# A minibinder against an actinomycete ester cyclase

The starting design was a 69-residue minibinder with three helices, set against an ester cyclase from Actinomycetota.

Target: MSVERNKDTFRRYVEEVWKEEKLDIVDEVFAAKYLSHQSDGSVLERGPEDVKKFVEEYRSAFSDIEDIVEDMIGEDDKVVTRWTLRATHTGDFRGIPATGNRVHVTGIGIFRFSDGGKVVESWDSLDQLGMMRQLGAIPEPEGAGA

Starting binder: MKEKIKKAKEIFLKFSLEELKIAYEIILKEAYEYDKKYPFGNSQDDELFTFMAALLFFLKKQIEKRKAQ

Predicted starting complex, target first:
């Protein structure tokens, strides 16, 4: 399995699912069951329908979504992305009513691919505190505006 | 998650201004402690942190509203 194939598969996910809203492409990128590692150390078994629900949740809460892949690094069976999300908060997001605020959120994702070329394991990290500050849910630290 | 947030908001609407301020400070402290412990959230599934953020947003607005009366 080539690193370049895995990177191309992930580029399809970003371009076709997030930009072009072709949700059926999720089934081609993610295995029927994959392991999603959580920040508390737990591991959840997920599938393409969970990914589709996640995409739909974000698109219902934010408009003009820009998902920018800043770096994409591959080695062996893994692809690592450093990404930036820019969007405008125009709908309800997990109980936070629309604020009209523009958000700039960064994160890193690591995706392990099977020999068949589908994601079977993921690790994600993002600036969740920064996101909630930008939504106005958590106060800015002293001096942040300077 | 939405139903839990709705129920919590209904409870907070019964609080006095002083009680709302106390609830806000307690939840804010918990949110910061959570962030220190789990600084690398999963964009798909950090339900507890986002739950606290939603409640903080509501409490802040409610406190501001009552101060403006």
């Amino acid at each position: 399995m080539s690193v370049e194939r895995n990177k191309d598969t992930f580029r399809r996910y970003v371009e076709e699912v997030w930009k072009e809203e072709k949700l059926d492409i999720v089934d081609e990128v993610f295995a029927a069951k994959y392991l999603s590692h959580q920040s508390d150390g737990s591991v959840l078994e997920r599938g393409p329908e969970d990914v589709k629900k996640f995409v739909e949740e974000y698109r219902s809460a934010f408009s003009d979504i820009e998902d920018i892949v800043e770096d994409m690094i591959g080695e062996d069976d893994k692809v690592v992305t450093r990404w930036t999300l820019r969007a405008t908060h125009t709908g309800d997001f997990r109980g936070i009513p629309a604020t009209g605020n523009r958000v700039h959120v960064t994160g890193i994702g690591i995706f392990r691919f099977s020999d068949g070329g589908k994601v079977v394991e993921s690790w994600d990290s993002l600036d969740q505190l920064g996101m909630m500050r930008q939504l106005g849910a958590i106060p800015e630290p002293e001096g942040a505006g300077a | 998650m939405k139903e839990k947030i709705k129920k919590a908001k209904e409870i907070f609407l019964k609080f006095s201004l002083e009680e709302l301020k106390i609830a806000y400070e307690i939840i804010l402290k918990e949110a910061y402690e959570y962030d220190k412990k789990y600084p690398f959230g999963n964009s798909q599934d950090d339900e507890l942190f986002t739950f606290m953020a939603a409640l903080l947003f509501f409490l802040k607005k409610q406190i501001e509203k009552r101060k403006a009366q």

The binder's second and third helices lay against the target's Leu129, Met132, Ile138 and Pro139, and its Phe57 reached the target loop around Ile96. The connection between those helices ran past target Ser39, Arg46 and Phe54.

All structures here were computed, and every verdict on binding is a prediction drawn from them, with nothing measured. Each design mutated the baseline, the best binder up to that point, and was compared with it.

## The connecting loop and its flanking helices

The first design put tyrosine in place of Lys9, asparagine in place of Gln44 and glutamine in place of Ala54. Lys9 had grazed target Gly95, Ala54 had rested on it, and Gln44 had met target Phe54. Following these mutations, predicted binding was reduced. Asn44 kept its partner and Gln54 hydrogen-bonded to the target's Arg94 backbone, but the binder's Phe49 and Phe57 lost contacts. Perhaps the larger residue at 54 displaced the third helix.

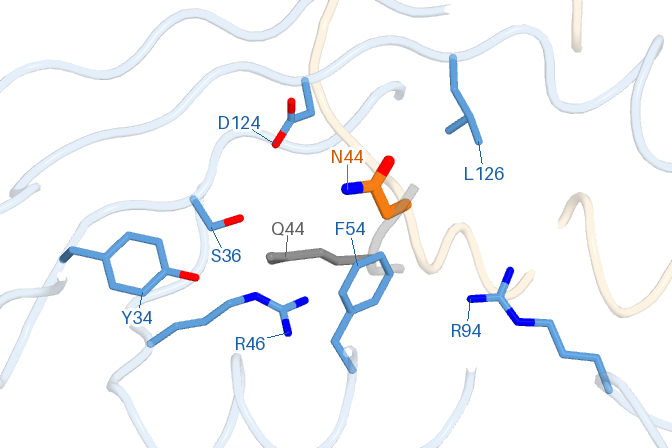
Asparagine in place of Gln44 near target Phe54 and Arg46, with the old side chain gray, the new one orange and target residues blue. Only one of the repeated predictions is pictured each time, with dashes for its possible hydrogen bonds; the text goes by what most predictions agree on, which may be fewer bonds.

Next came phenylalanine in place of Tyr34, alanine in place of Ser43 and asparagine in place of Asp46. The first two had only skimmed the target, while Asp46 had hydrogen-bonded to its Gln128. The effect on computed binding was about neutral, and the baseline stood. Asn46 bonded to target Ser39 instead and Ala43 stayed marginal, suggesting that little of value had been exchanged.

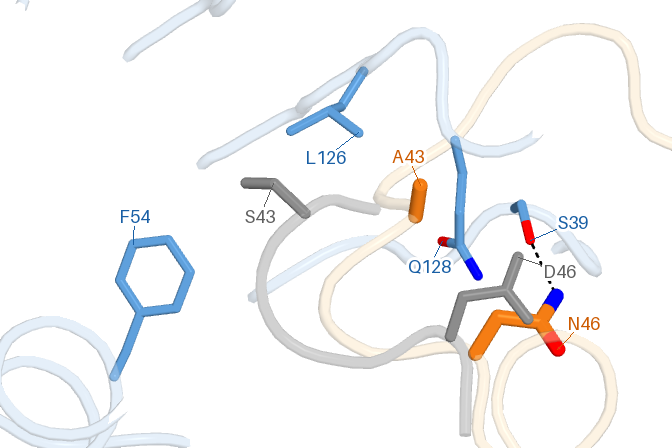
Alanine in place of Ser43 and asparagine in place of Asp46, with target Ser39, Phe54, Leu126 and Gln128.

## Around the target's Ile138 and Pro139

Lysine in place of Leu28, arginine in place of Leu56 and arginine in place of Lys60 changed residues that had met target Pro139, Ile138 and, faintly, Gly136. The prediction was a large setback. No reliable complex emerged, plausibly because two charges had been pushed onto a nonpolar patch.

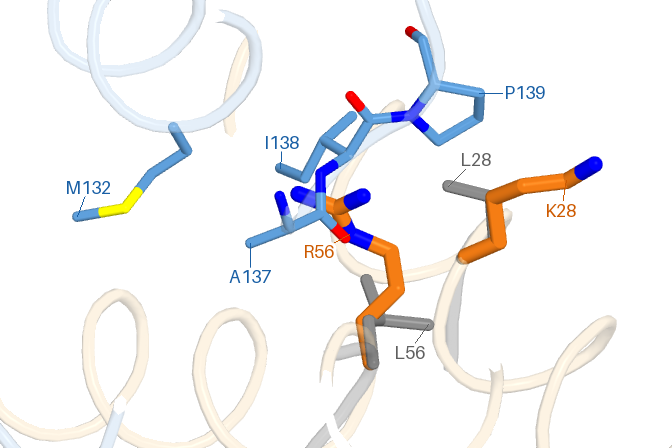
Arginine in place of Leu56 and lysine in place of Leu28, overlaid on the earlier pose beside target Ile138 and Pro139.

Arginine in place of Lys60 returned with phenylalanine in place of Leu28 and proline in place of Asp35, which had leaned on target Leu129. Following these mutations, modelled binding was reduced. Phe28 reached target Pro141 and Arg60 bonded to the target's Gly136 backbone, but binder Tyr32 lost its hydrogen bonds and its contact with target Leu129. Proline may have distorted the second helix.

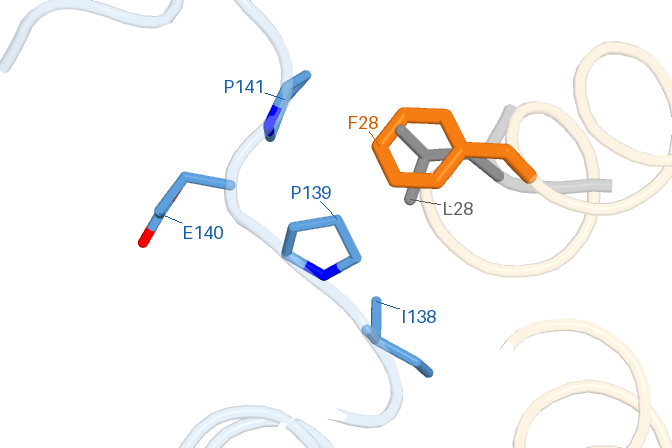
Phenylalanine in place of Leu28, near target Ile138, Pro139 and Pro141.

Another design had leucine in place of Pro39, which had no lasting contact, and leucine in place of Phe57, which had spanned target Ile96, Pro97, Thr99, Gly136 and Ala137. The predicted effect was detrimental. Leu57 retained only target Ala137, so it was probably too small to bridge the two target loops.

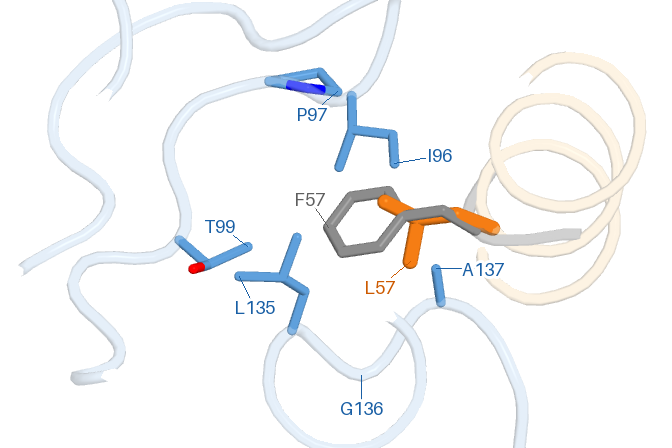
Leucine in place of Phe57, among target Ile96, Pro97, Thr99 and Ala137.

## The Phe54 surface and the neighboring helical face

Proline in place of Ser43 and methionine in place of Gln44 altered a pair that had brushed target Asp124 and Leu126 and touched target Phe54. In the model this was an improvement, and it became the baseline. Pro43 settled against all three, with backbone hydrogen bonds to target Tyr58 and Arg94, while Met44 stretched across target Arg46, Asp50, Val51 and Phe54. A stiffer loop and better nonpolar coverage were likely reasons, though the two mutations were not separated.

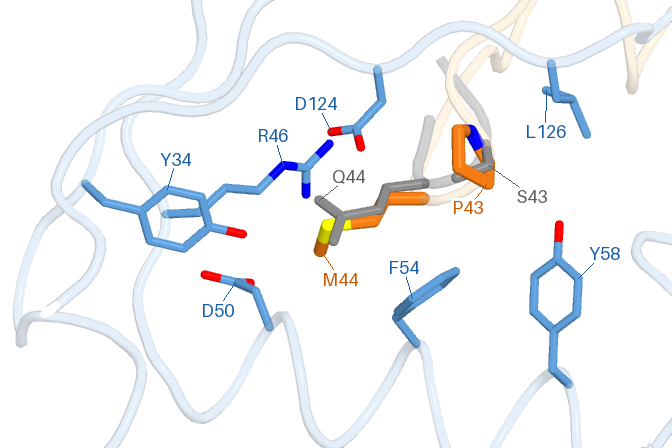
Proline in place of Ser43 and methionine in place of Gln44, with target Arg46, Phe54, Tyr58 and Leu126.

Tyrosine in place of Ala53 and methionine in place of Ala54 enlarged residues that had sat against target Met132, Ile138 and Gly95. Following these mutations, predicted binding was sharply reduced. The binder could not be placed with confidence, perhaps because this close-fitting face had no room for both.

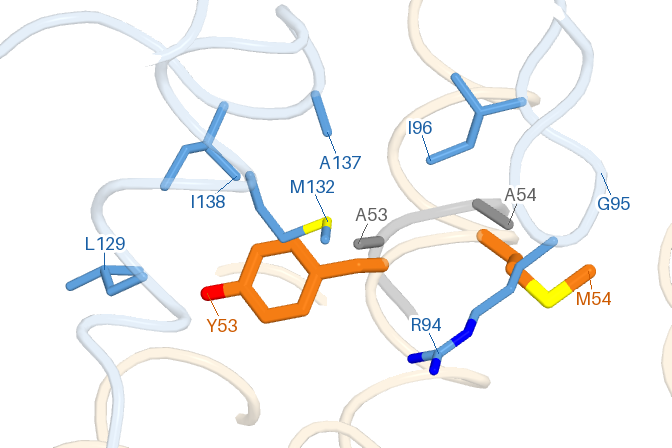
Tyrosine in place of Ala53 and methionine in place of Ala54, near target Gly95, Met132 and Ile138.

Phenylalanine in place of Tyr32 came with glycine in place of Asp46. The tyrosine had touched target Ile138 and Pro141 and bonded to the target's Pro139 backbone; the aspartate had bonded to target Ser39. The computed effect was roughly neutral, leaving the baseline unchanged. Both bonds disappeared, but Phe32 lay against target Leu129 and Ile138, suggesting that the ring mattered more than its hydroxyl.

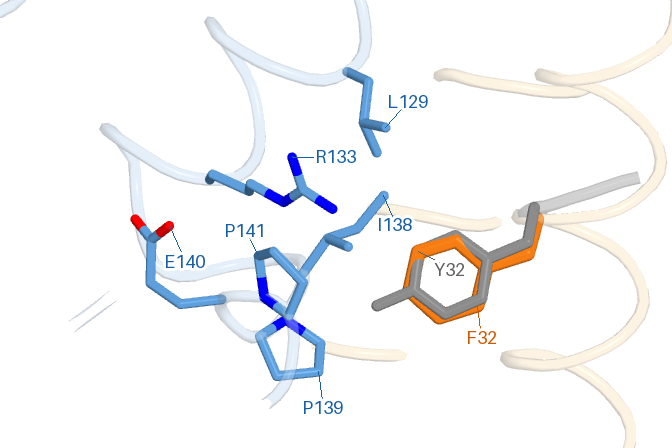
Phenylalanine in place of Tyr32, with target Leu129, Arg133, Ile138 and Pro139.

The next design carried phenylalanine in place of Pro43 and phenylalanine in place of Ala53, removing the proline from target Phe54 and the alanine from target Met132 and Ile138. The prediction was a severe setback. Both rings found nonpolar partners, but Phe43 left target Phe54 for the region around Met131, and binder Gly41 lost its backbone pairing with target Leu126. The added bulk seemed to have unseated the loop.

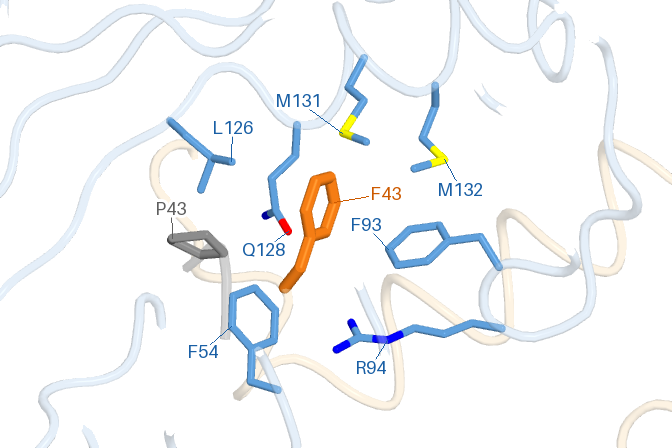
Phenylalanine in place of Pro43, with target Phe54, Phe93, Leu126 and Met131.

## The helices between Gly95 and Pro139

Tyrosine in place of Lys2, arginine in place of Tyr32 and threonine in place of Ala54 changed a glancing contact with target Asp92, the ring on target Ile138 and the close approach to target Gly95. Following these mutations, expected binding fell steeply. No dependable pose was found; either charge at 32 or branching at 54 could have been responsible.

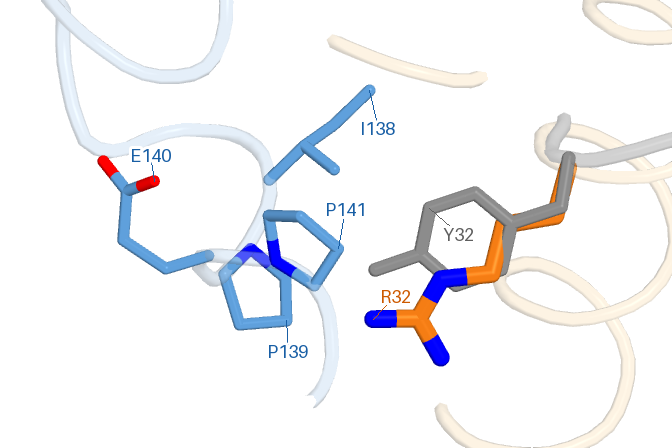
Arginine in place of Tyr32, beside target Ile138, Pro139 and Pro141.

Valine in place of Leu28, lysine in place of Ala31 and serine in place of Asp35 reworked the second helix where it had met target Pro139, Ile138 (lightly) and Leu129. The predicted effect was strongly detrimental. The binder shifted, Lys31 bonded to the target's Arg94 backbone, and binder Asp45 lost its salt bridge to target Arg46. A long, charged side chain at 31 may not have fitted the original arrangement.

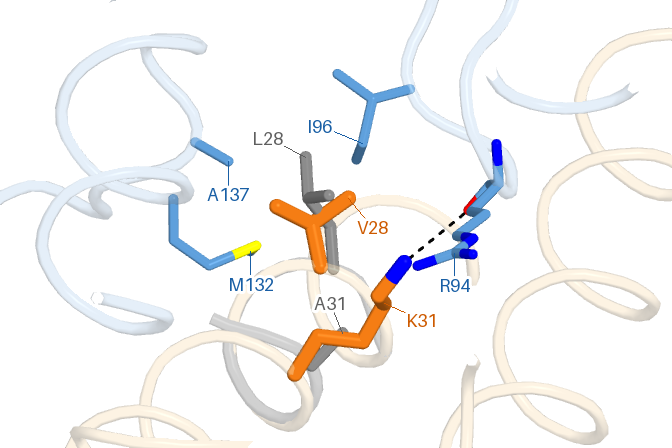
Valine in place of Leu28 and lysine in place of Ala31, with the old binder overlaid on the new pose near target Arg94, Ile96 and Ala137.

Then came histidine in place of Asp35, glutamine in place of Gly41 and tyrosine in place of Phe57. The old residues had touched target Leu129, paired with the target's Leu126 backbone and bridged the target's Ile96 and Ala137 loops, respectively. The model showed an improvement, making this the baseline. Those contacts all survived, Gln41 added target Gln128, and binder Asn42 and Asp45 gained hydrogen bonds to target Ser39, although Asp45 gave up its salt bridge. A better-seated loop might explain the gain, but no single mutation could be credited.

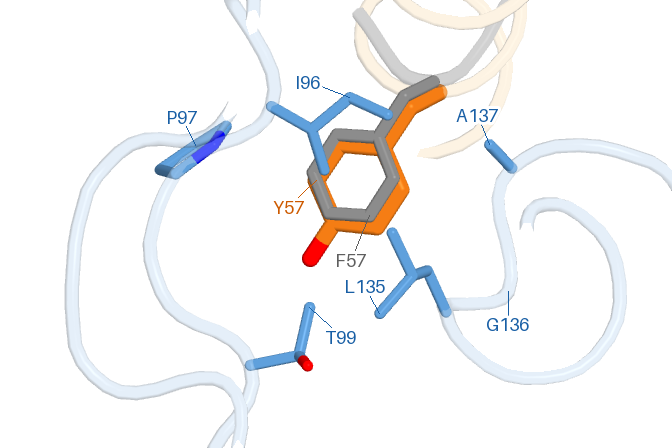
Tyrosine in place of Phe57, among target Ile96, Pro97, Thr99, Gly136 and Ala137.

Glycine in place of Lys2, by now without a steady partner, accompanied leucine in place of the bridging Tyr57. Following these mutations, computed binding was reduced. Leu57 again reached only target Ala137, strengthening the case for a broad ring here.

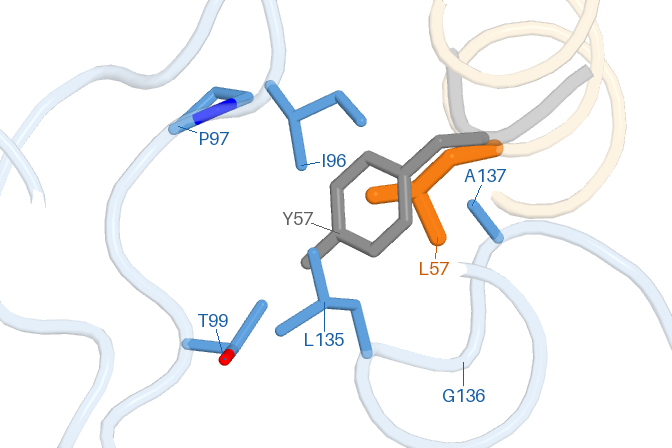
Leucine in place of Tyr57, near target Ile96, Pro97 and Ala137.

## From Ser39 across to Gln128

Aspartate in place of Tyr32, alanine in place of Pro43 and glycine in place of Asp45 removed the ring on target Leu129 and Ile138, the proline on target Phe54 and a side chain bonded to target Ser39. The modelled effect was highly detrimental. Asp32 found no steady partner, Ala43 kept only target Asp124 and Gly45 hardly reached the surface, so several anchors had apparently gone together.

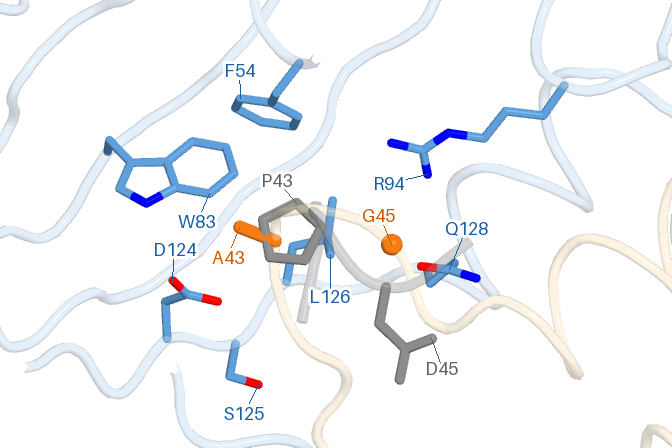
Alanine in place of Pro43 and glycine in place of Asp45, with target Phe54, Arg94, Asp124 and Leu126.

Leucine in place of His35 and tyrosine in place of Phe49 changed two neighbors of target Leu129, the latter also touching target Gln128 and Ile138. The prediction was a major setback. Leu35 kept its contact, but Tyr49 bonded to the target's Gln128 backbone and left Leu129 and Ile138, while binder Tyr32 lost its hydrogen bonds. Satisfying the new hydroxyl may have pulled the ring off its nonpolar seat.

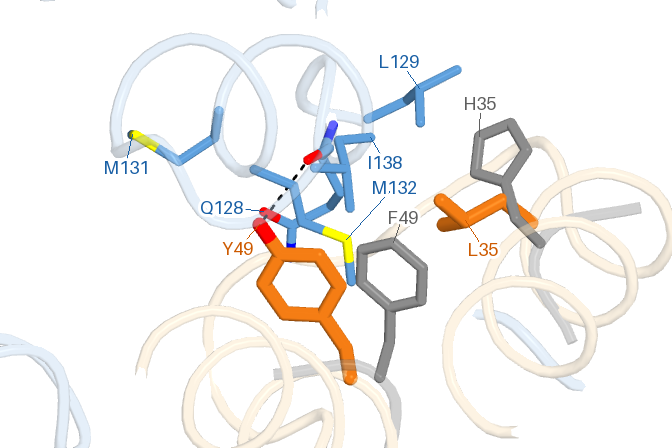
Tyrosine in place of Phe49 and leucine in place of His35, with target Gln128, Leu129, Met132 and Ile138.

Alanine in place of Pro43 and glycine in place of Asp45 were then tried alone, at the contacts with target Phe54 and Ser39. Following this pair, predicted binding was greatly reduced. Both contacts vanished again, so the loop mutations sufficed even with binder Tyr32 intact, probably by costing rigidity as well as grip.

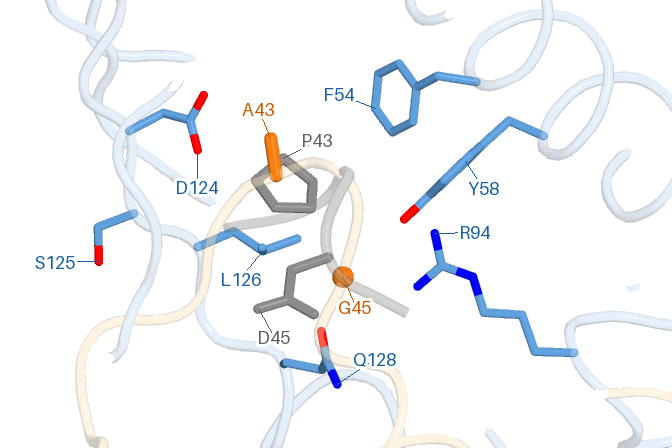
Alanine in place of Pro43 and glycine in place of Asp45, near target Phe54, Tyr58, Asp124 and Leu126.

## The loop and the end of the third helix

Aspartate in place of Gln41 and lysine in place of Tyr57 put charges where the binder had met target Leu126 and Gln128 and the surface around target Ile96. The computed effect was severely detrimental. No credible complex formed, and lysine was presumably a poor substitute for a ring on that largely nonpolar surface.

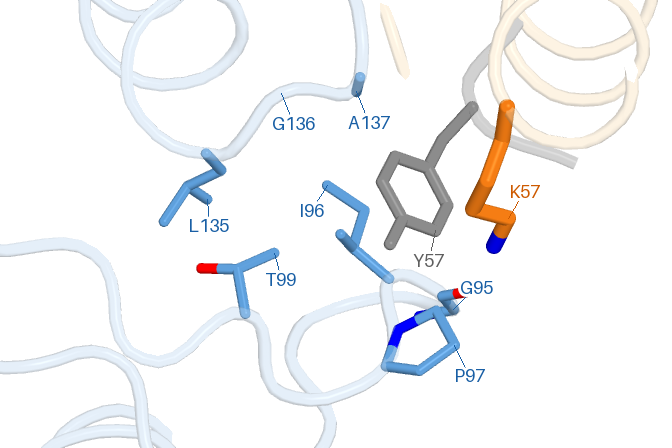
Lysine in place of Tyr57, among target Ile96, Pro97, Thr99 and Ala137.

Histidine in place of Ile5, isoleucine in place of Met44 and glutamate in place of Lys60 changed residues that had touched target Gly95, spanned target Arg46, Asp50 and Phe54, and grazed target Gly136. The model indicated a setback. His5 made only faint contact, Ile44 met just target Val51 and Phe54, and the loop lost hydrogen bonds to target Ser39. Isoleucine may have lacked methionine's reach.

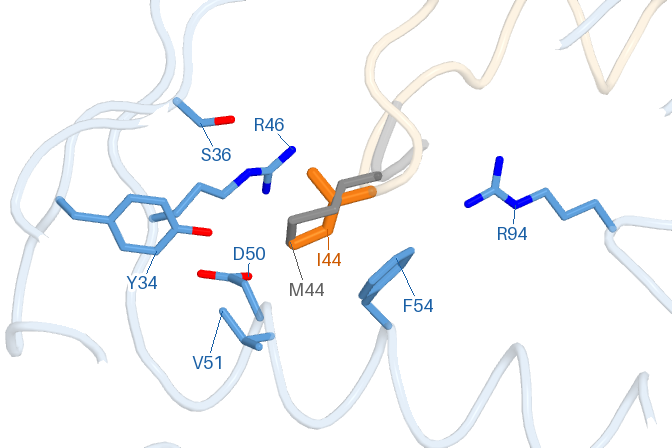
Isoleucine in place of Met44, with target Arg46, Asp50, Val51 and Phe54.

Methionine in place of Leu28, proline in place of Asp45 and phenylalanine in place of Lys60 altered the contacts with target Pro139, Ser39 and, marginally, Gly136. Following these mutations, expected binding was much reduced. The pose was too uncertain to explain why, though proline would have removed both the carboxylate and the backbone hydrogen-bond donor at 45.

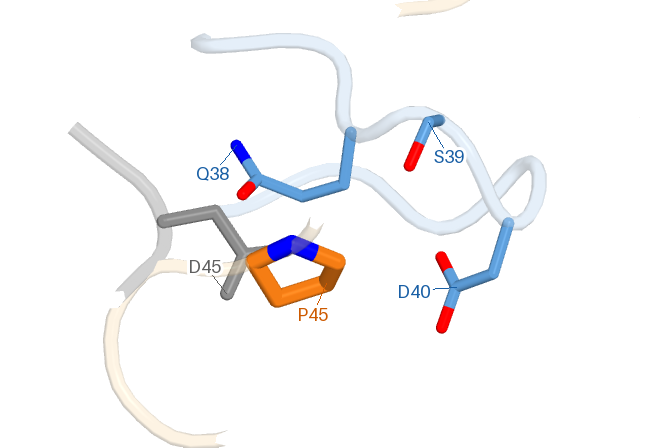
Proline in place of Asp45, beside target Gln38, Ser39 and Asp40.

## What the target wants

The best design carried His35, Gln41, Pro43, Met44 and Tyr57. It had a confidently modelled interface and was predicted to bind far better than the start.

Final binder: MKEKIKKAKEIFLKFSLEELKIAYEIILKEAYEYHKKYPFQNPMDDELFTFMAALLYFLKKQIEKRKAQ

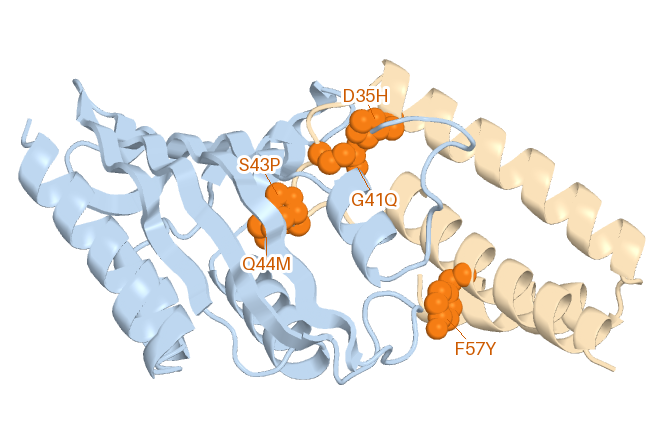
The final complex, with the target pale blue, the binder pale orange and side chains that differ from the start as orange spheres.

The predictions favored a binder loop with Pro43 and Met44 over target Phe54, residue 41 paired with the target's Leu126 backbone, and Asp45 bonded to target Ser39. On the helices, they favored an aromatic ring at 57 between the target's Ile96 and Ala137 loops, another at 32 and phenylalanine at 49 against target Leu129 and Ile138, and leucines at 28 and 56. Alanines suited the close approaches at 53 and 54, whereas position 46 was tolerant.

Since mutations always came in groups, the cautions are inferences: the predictions argued against charge on the nonpolar patches, bulk at 53 and 54, a smaller side chain at 57, proline in the second helix, and loosening the loop at 43 and 45.